# Refining a nanobody against the ribosomal silencing factor RsfS

The starting design is a nanobody modelled against RsfS from Ichthyocystis, which it meets with all three CDR loops and part of its framework.

Target sequence: MDDLLHQLIINTLETHKAQDVVFLDTSSFSTIFDSMIVASVGNPRHVQALGRYLVEALRKDKYQIVGVEGEGDGNWILIDAGVTIIHIMLTEVREYYAIEELWNKSPGSSRK

Starting nanobody: EVQLVESGGGLVQAGGSLRLSCVASGITDKYRILAWYRQPPGNERDWVATILLSVPLYADSVKGRFTVSRDNAKNTLYLQMNSLEPEDTATYYCWDYREDIWGQGTLVTVSS

The two are predicted to dock like this:
């Protein structure tokens, strides 16, 4: 089931020309979700459109959407699909914040 | 130079509420990644909550009870803590992901 959800998300993102789609297993970090998927595109209107396409794809296949955040400015959209969080980001915003490294950067310590 | 100052900690009875603040000096970027961590007595710092864009993420142990938010005009990160439990007793720290800097911490003690 999770594989089908992940494949739907990844296929939707790639079909709509998202770049550098990355899957992160976050289950070991004591989070409310098991995974994140991160993708980027080159302009704010594309970010917004991609967010809408993904929401539509999830609903069409009867997956629940717990929430959607950040729709308004096209910099960074977060879609909460329950067990998976999707981040759709403007390319320069993604490069600057490097959120996929957040889980590897521990307070005052090195990763083990 | 960036500095983080936490406040709002104190002694509270189980079931009570408390609101923590973290004032960030020198920060003007509204997309900056700030997080709350806590260090229970005799333990390592544990992640509590992060705000990505305007979108909150929570550790499973605090979901539904804690709310992280940000006021960009005041450069302040907030943690509203409700339904507090003795296990929430810890020093709470604000962390800037990009700069890898911490505030001094604010102590929260939850009595039974």
């Amino acid at each position: 089931m999770d594989d089908l959800l992940h494949q739907l998300i990844i296929n939707t993102l790639e079909t709509h020309k998202a770049q550098d789609v990355v899957f992160l297993d976050t289950s070991s970090f004591s989070t409310i979700f098991d995974s994140m998927i991160v993708a980027s595109v080159g302009n704010p209107r594309h970010v917004q459109a991609l967010g809408r396409y993904l929401v539509e794809a999830l609903r069409k296949d009867k997956y629940q959407i717990v929430g959607v955040e950040g729709e308004g400015d096209g910099n960074w959209i977060l879609i909460d699909a329950g067990v998976t969080i999707i981040h759709i980001m403007l390319t320069e915003v993604r490069e600057y914040y490097a959120i996929e490294e957040l889980w590897n950067k521990s307070p005052g310590s090195s990763r083990k | 130079e960036v500095q983080l100052v936490e406040s709002g900690g104190g002694l509270v009875q189980a079931g009570g509420s408390l609101r923590l603040s973290c004032v960030a000096s020198g920060i003007t970027d509204k997309y900056r990644i700030l997080a709350w961590y806590r260090q229970p007595p005799g333990n390592e710092r544990d992640w509590v909550a992060t705000i990505l864009l305007s979108v909150p993420l929570y550790a499973d142990s605090v979901k539904g009870r804690f709310t992280v938010s940000r006021d960009n005009a005041k450069n302040t990160l907030y943690l509203q803590m409700n339904s507090l439990e003795p296990e929430d007793t810890a020093t709470y720290y604000c962390w800037d992901y990009r700069e890898d800097i911490w505030g001094q911490g604010t102590l929260v003690t939850v009595s039974s």

Residues are numbered sequentially along each chain, not by an antibody scheme. CDR1 hydrogen-bonds to target D73, N75 and Y97. CDR2 lays aliphatic side chains on target F33, E69, W76 and L78, while CDR3 follows the target from Y96 to K105. Framework residues touch target T31, I32 and P107.

Every structure and outcome here is computed, with a predicted score standing in for an assay. Each round makes mutations in the nanobody's parent sequence, meaning the best design so far, and is compared with it.

## Round 1: R32Y, I33V and L53G

R32Y, I33V and L53G together rank worse than the parent sequence. Binder R32 has no steady contact to lose, but I33 rests on target Y97 and L53 on target W76. Shortening both probably leaves these rings less covered, although the variant cannot be placed reliably enough to check. The parent sequence stays.

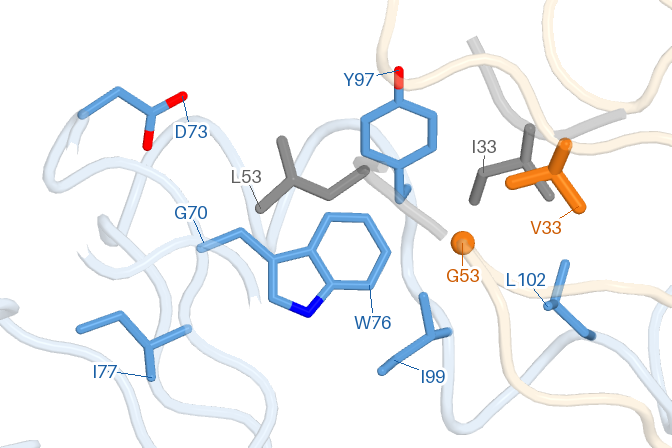
I33V and L53G near target W76, Y97 and L102, with old side chains gray, new ones orange and target residues blue. These views use one predicted model apiece and draw its polar contacts as dashes; some don't hold up in repeat predictions, and the text doesn't count them.

## Round 2: R98W

R98W is predicted to impair binding and is dropped. The binder's arginine donates a hydrogen bond to the backbone of target Y96. A rigid, bulky indole may be unable to reach the same spot, but the variant's position is too uncertain to confirm this.

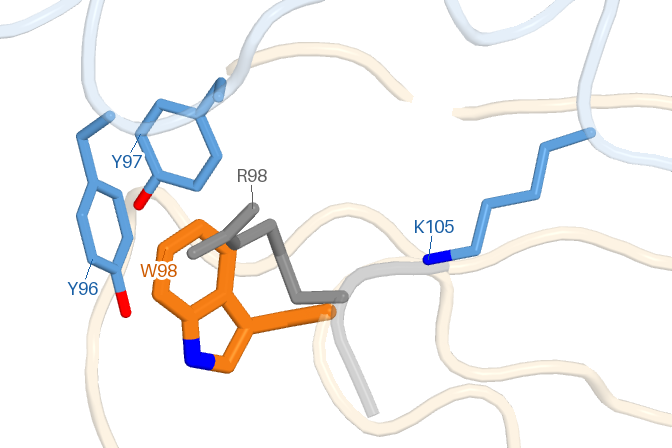
R98W laid onto the parent's pose, beside target Y96, Y97 and K105.

## Round 3: I33V, V55P and D100E

The combination of I33V, V55P and D100E is inferior by the score. In the parent sequence, binder I33 contacts target Y97, V55 contacts target E69 and L78, and D100 contacts target K105. Proline restricts the backbone and could distort CDR2, but with three mutations and no dependable pose, the cause remains open. None is kept.

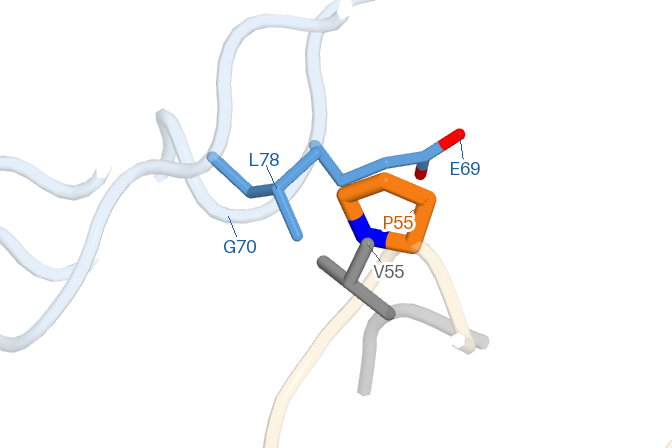
V55P laid onto the parent's pose, near target E69, G70 and L78.

## Round 4: L52R, Y97G and R98K

L52R, Y97G and R98K are jointly predicted to destabilize the complex, and are discarded. Binder Y97 lies against target A98, E101, L102 and K105, and glycine removes that whole side chain. Meanwhile, a charge replaces the leucine on target W76, and lysine replaces the arginine bonded to target Y96. Any of these could contribute, and no trustworthy pose emerges to distinguish them.

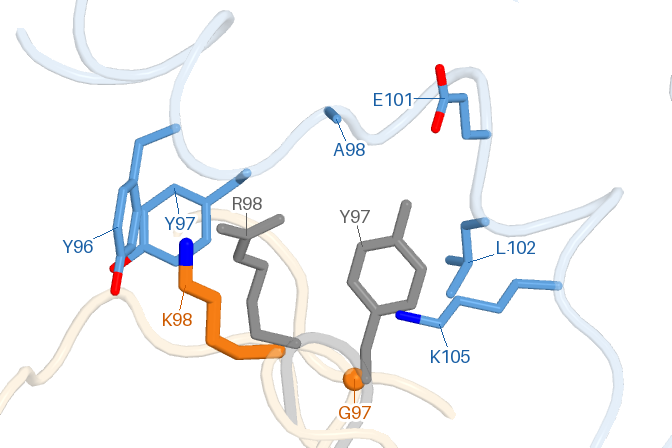
Y97G and R98K laid onto the parent's pose, along target Y96, A98, E101, L102 and K105.

## Round 5: Y97F

Y97F leaves the ranking about level. The binder's ring still packs on target E101 and L102, but its hydrogen bonds and its contacts with target A98 and K105 disappear. Elsewhere, binder D100 gains a salt bridge to target R111, and binder W102 moves from target P107 to R111. Either the hydroxyl adds little or the new contacts compensate. Tyrosine is retained.

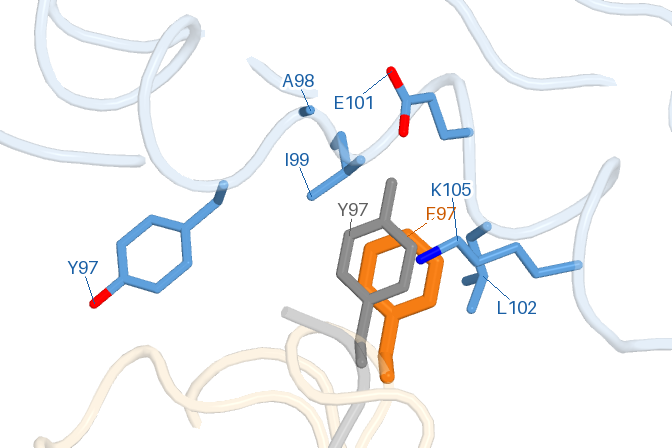
Y97F among target A98, E101, L102 and K105.

## Round 6: D100N

With D100N, predicted binding is essentially unchanged. The binder's aspartate lies against target K105, whereas the neutral asparagine finds no steady partner. The pose shifts, and binder W95 and Y97 each lose an interaction with K105. This suggests that those interactions are not decisive, and the parent sequence stands.

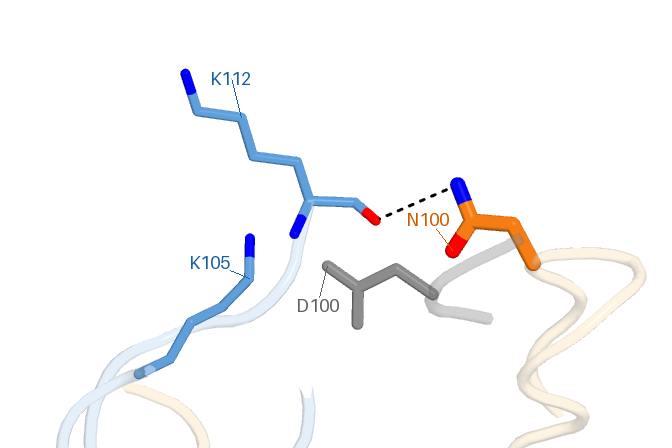
D100N near target K105 and K112.

## Round 7: L57F

L57F is predicted to improve binding. Leucine reaches only target F33, while phenylalanine spans F33 and W103, and its broad, flat face plausibly fits this aromatic patch better. Binder I33 also gains contact with target L102, and binder L53 with target L78, although two interactions with target K105 are lost. L57F enters the parent sequence.

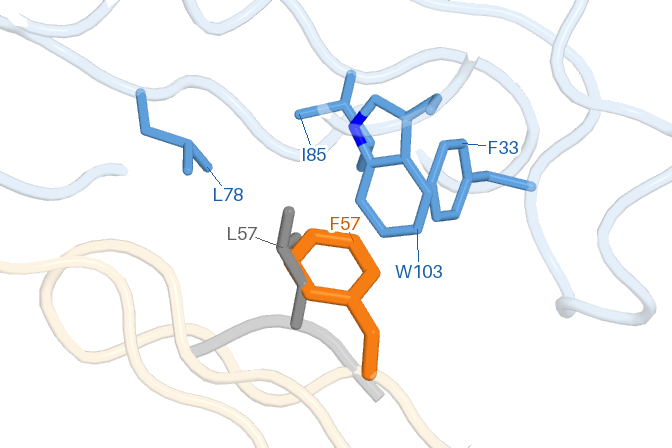
L57F with target F33, L78, I85 and W103.

## Round 8: R32V, V55G and F57V

R32V, V55G and F57V rank far worse as a set, and are not kept. Binder R32 has no steady partner, but the other mutations remove the side chain on target L78 and the ring on target F33 and W103. Losing so much hydrophobic surface is a likely explanation, though the variant has no reliable placement.

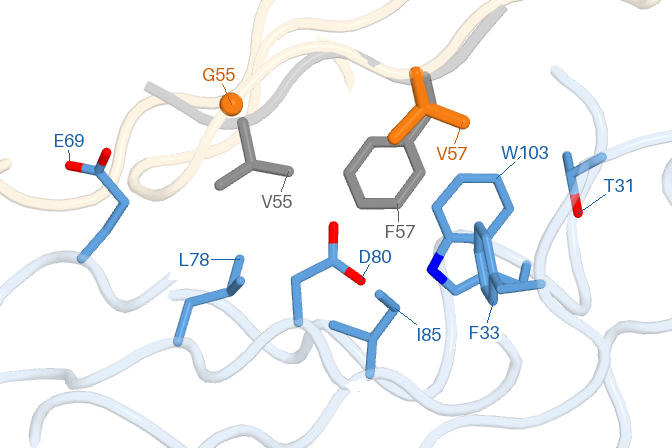
F57V and V55G laid onto the parent's pose, near target F33, L78, I85 and W103.

## Round 9: L53R

L53R is superior by the score and is carried forward. Arginine preserves the leucine's packing on target W76 and L78, and adds a salt bridge to target E69 and a hydrogen bond to the W76 backbone. It seems suited to the edge of a hydrophobic patch, where its long stem can pack while its charged tip finds polar partners. Binder V55 also gains target F33 and I85, and binder Y97 packs on target K105 again.

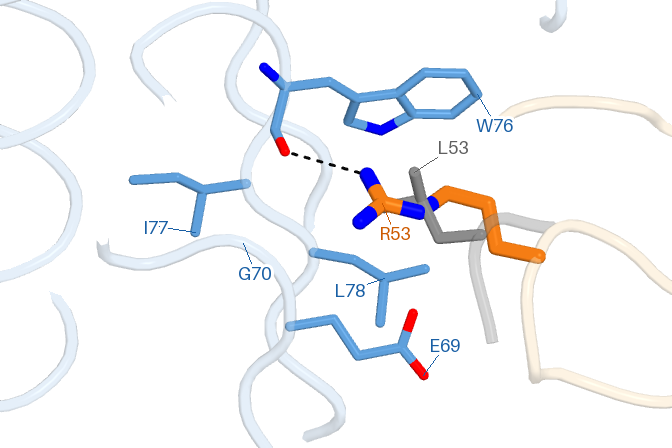
L53R beside target E69, W76 and L78.

## Round 10: V55L, Y58D and R98Q

Together, V55L, Y58D and R98Q are predicted to stabilize the complex, and all three join the parent sequence. Binder L55 covers the same target residues as valine, F33, L78 and I85, perhaps more snugly. Binder Y58 only grazes target F29, whereas D58 forms a backbone-to-backbone hydrogen bond with it, an interaction that does not use the acidic side chain.

Binder R98, by now packing on target Y96 and Y97, gives way to a glutamine that keeps the Y97 contact and bonds to the Y96 backbone. Binder R32 also gains a hydrogen bond to target Y96, and binder F57 reaches target S30. The benefit cannot be assigned to one mutation.

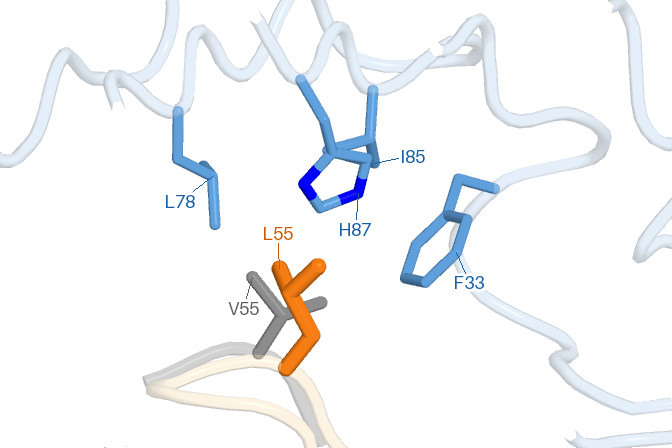
V55L among target F33, L78, I85 and H87.

## Round 11: P56T

P56T makes no appreciable difference to the score. The binder's proline only brushes target S30, I32 and F33, and threonine brushes S30 alone. This position appears peripheral, and the proline's rigidity dispensable. The parent sequence keeps proline.

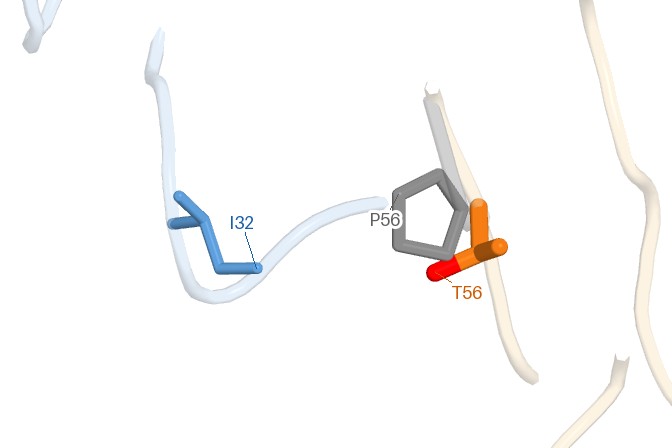
P56T next to target I32.

## Round 12: I33M, L55I and F57T

I33M, L55I and F57T are predicted to impair binding severely. Binder M33 packs on target I99 and L102, which isoleucine hardly reaches. However, binder I55 loses target I85, binder T57 loses target F29 and W103, and binder R32 no longer bonds to target Y96. Thinner coverage of the hydrophobic patch may outweigh any gain from methionine. The set is dropped.

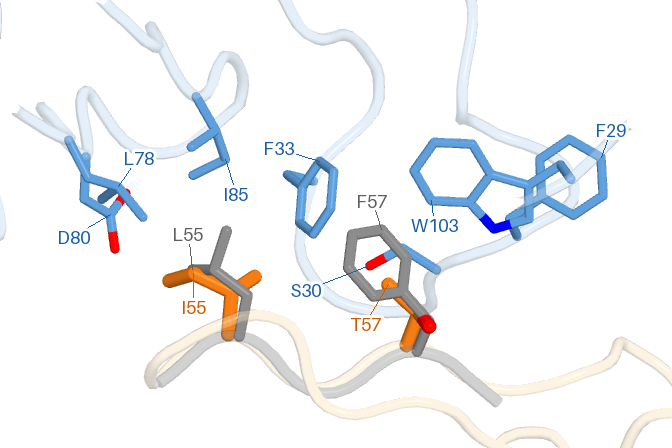
F57T and L55I against target F29, F33, L78, I85 and W103.

## Round 13: Y31S, R53W and F57Y

The variant with Y31S, R53W and F57Y is greatly inferior by the score, and its pose shifts. Binder S31 gives up the tyrosine's packing on target W76 and Y97. Binder W53 still touches W76 but cannot form the salt bridge to target E69. Binder Y57 leaves target F29, F33 and W103 for I32, I85 and a hydrogen bond to D80.

Binder D29 and R32 also lose their bonds to target Y97 and Y96, respectively. The new contacts apparently fail to replace so many old ones, and the parent sequence is unchanged.

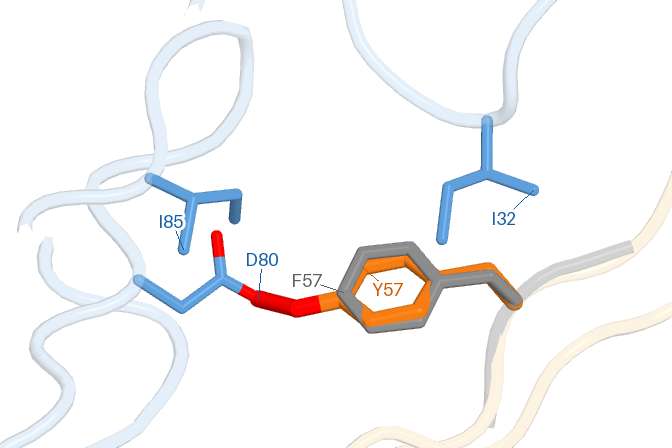
F57Y near target I32, D80 and I85, with the old binder laid onto the new pose.

## Round 14: L52H

L52H ranks far worse, so leucine stays. Leucine packs on target M36 and W76, and histidine on W76 and I99. Binder Q98 gains a bond to the backbone of target Y97, while binder R32 loses target Y96 and binder F57 loses target S30. These exchanges look modest for so large a drop, which may instead reflect the cost of placing a polar ring among hydrophobic side chains.

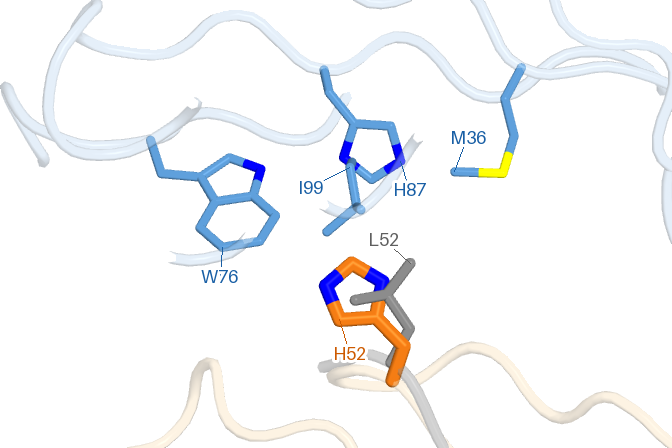
L52H among target M36, W76, H87 and I99.

## Round 15: T50M

T50M is predicted to destabilize the complex and is not adopted. Methionine packs on target L102, which threonine scarcely touches, but the pose moves. Binder R53 switches its salt bridge from target E69 to D73, binder L55 loses target F33, and binder F57 trades target F29 for I85. The longer side chain seems to gain one contact by displacing its neighbors.

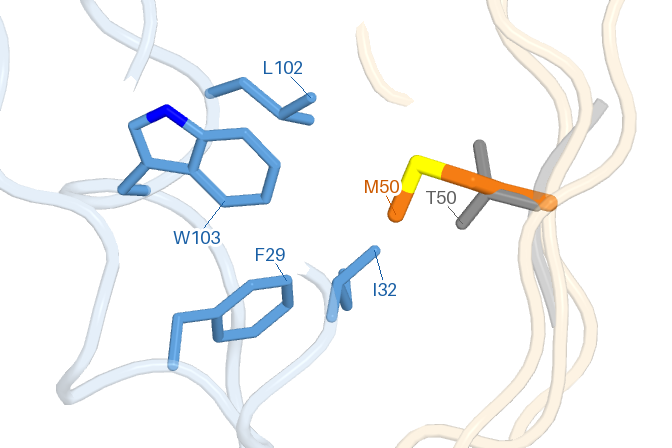
T50M near target F29, L102 and W103, with the old binder laid onto the new pose.

## Round 16: R32Q, P56T and E99L

R32Q, P56T and E99L rank better and are kept. Binder Q32 loses the arginine's hydrogen bond to target Y96, position 56 still only skims the target, and position 99 has no steady contact before or after. Binder F57 also loses target S30. The contacts do not explain the gain. P56T alone is neutral in round 11, which points to the other mutations or to the combination.

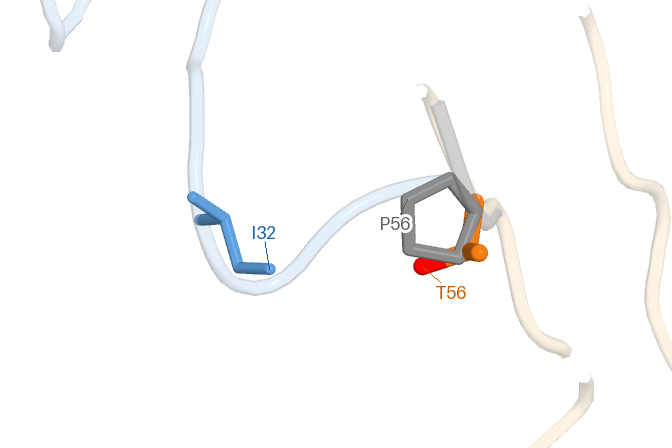
P56T alongside target I32.

## The final design and what RsfS favors

The best design overall is that of round 16, carrying R32Q, L53R, V55L, P56T, L57F, Y58D, R98Q and E99L. It ranks far better than the start, and its interface is predicted with confidence.

Final nanobody: EVQLVESGGGLVQAGGSLRLSCVASGITDKYQILAWYRQPPGNERDWVATILRSLTFDADSVKGRFTVSRDNAKNTLYLQMNSLEPEDTATYYCWDYQLDIWGQGTLVTVSS

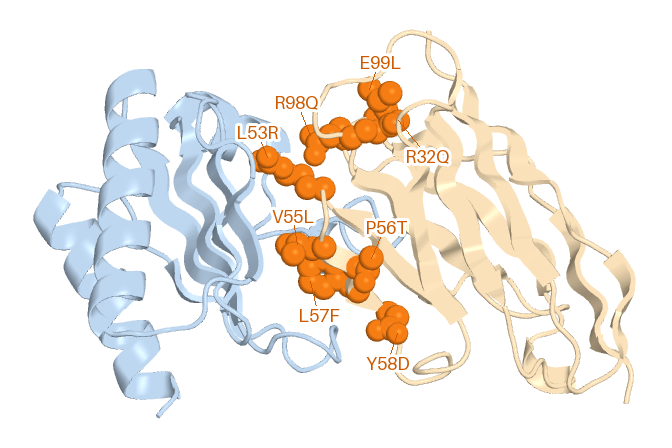
The final complex, with the target pale blue, the binder pale orange and side chains that differ from the start as orange spheres.

The predictions favor a CDR2 that covers the target's hydrophobic surface and pairs with the charge at its edge. Single mutations support phenylalanine at binder position 57, on target F29, F33 and W103, and arginine at 53, reaching across target W76 and L78 to E69. They also support leucine at 52, beside target W76 and I99. Leucine at 55 fits target F33, L78 and I85, though it is tested only in combination.

Around this core, binder Y31 covers target W76 and Y97, the backbone of binder D58 pairs with target F29, and binder Q98 bonds to the backbone of target Y96. Binder position 97 accepts either tyrosine or phenylalanine against target L102, and positions 56 and 100 tolerate the substitutions tried singly.

The predictions disfavor histidine at binder position 52, methionine at 50 and tryptophan at 98. Combinations that shrink the side chains at 31, 53, 55, 57 or 97 also rank worse. An added contact is no assurance of better predicted binding, especially when it moves CDR2 off its hydrophobic patch.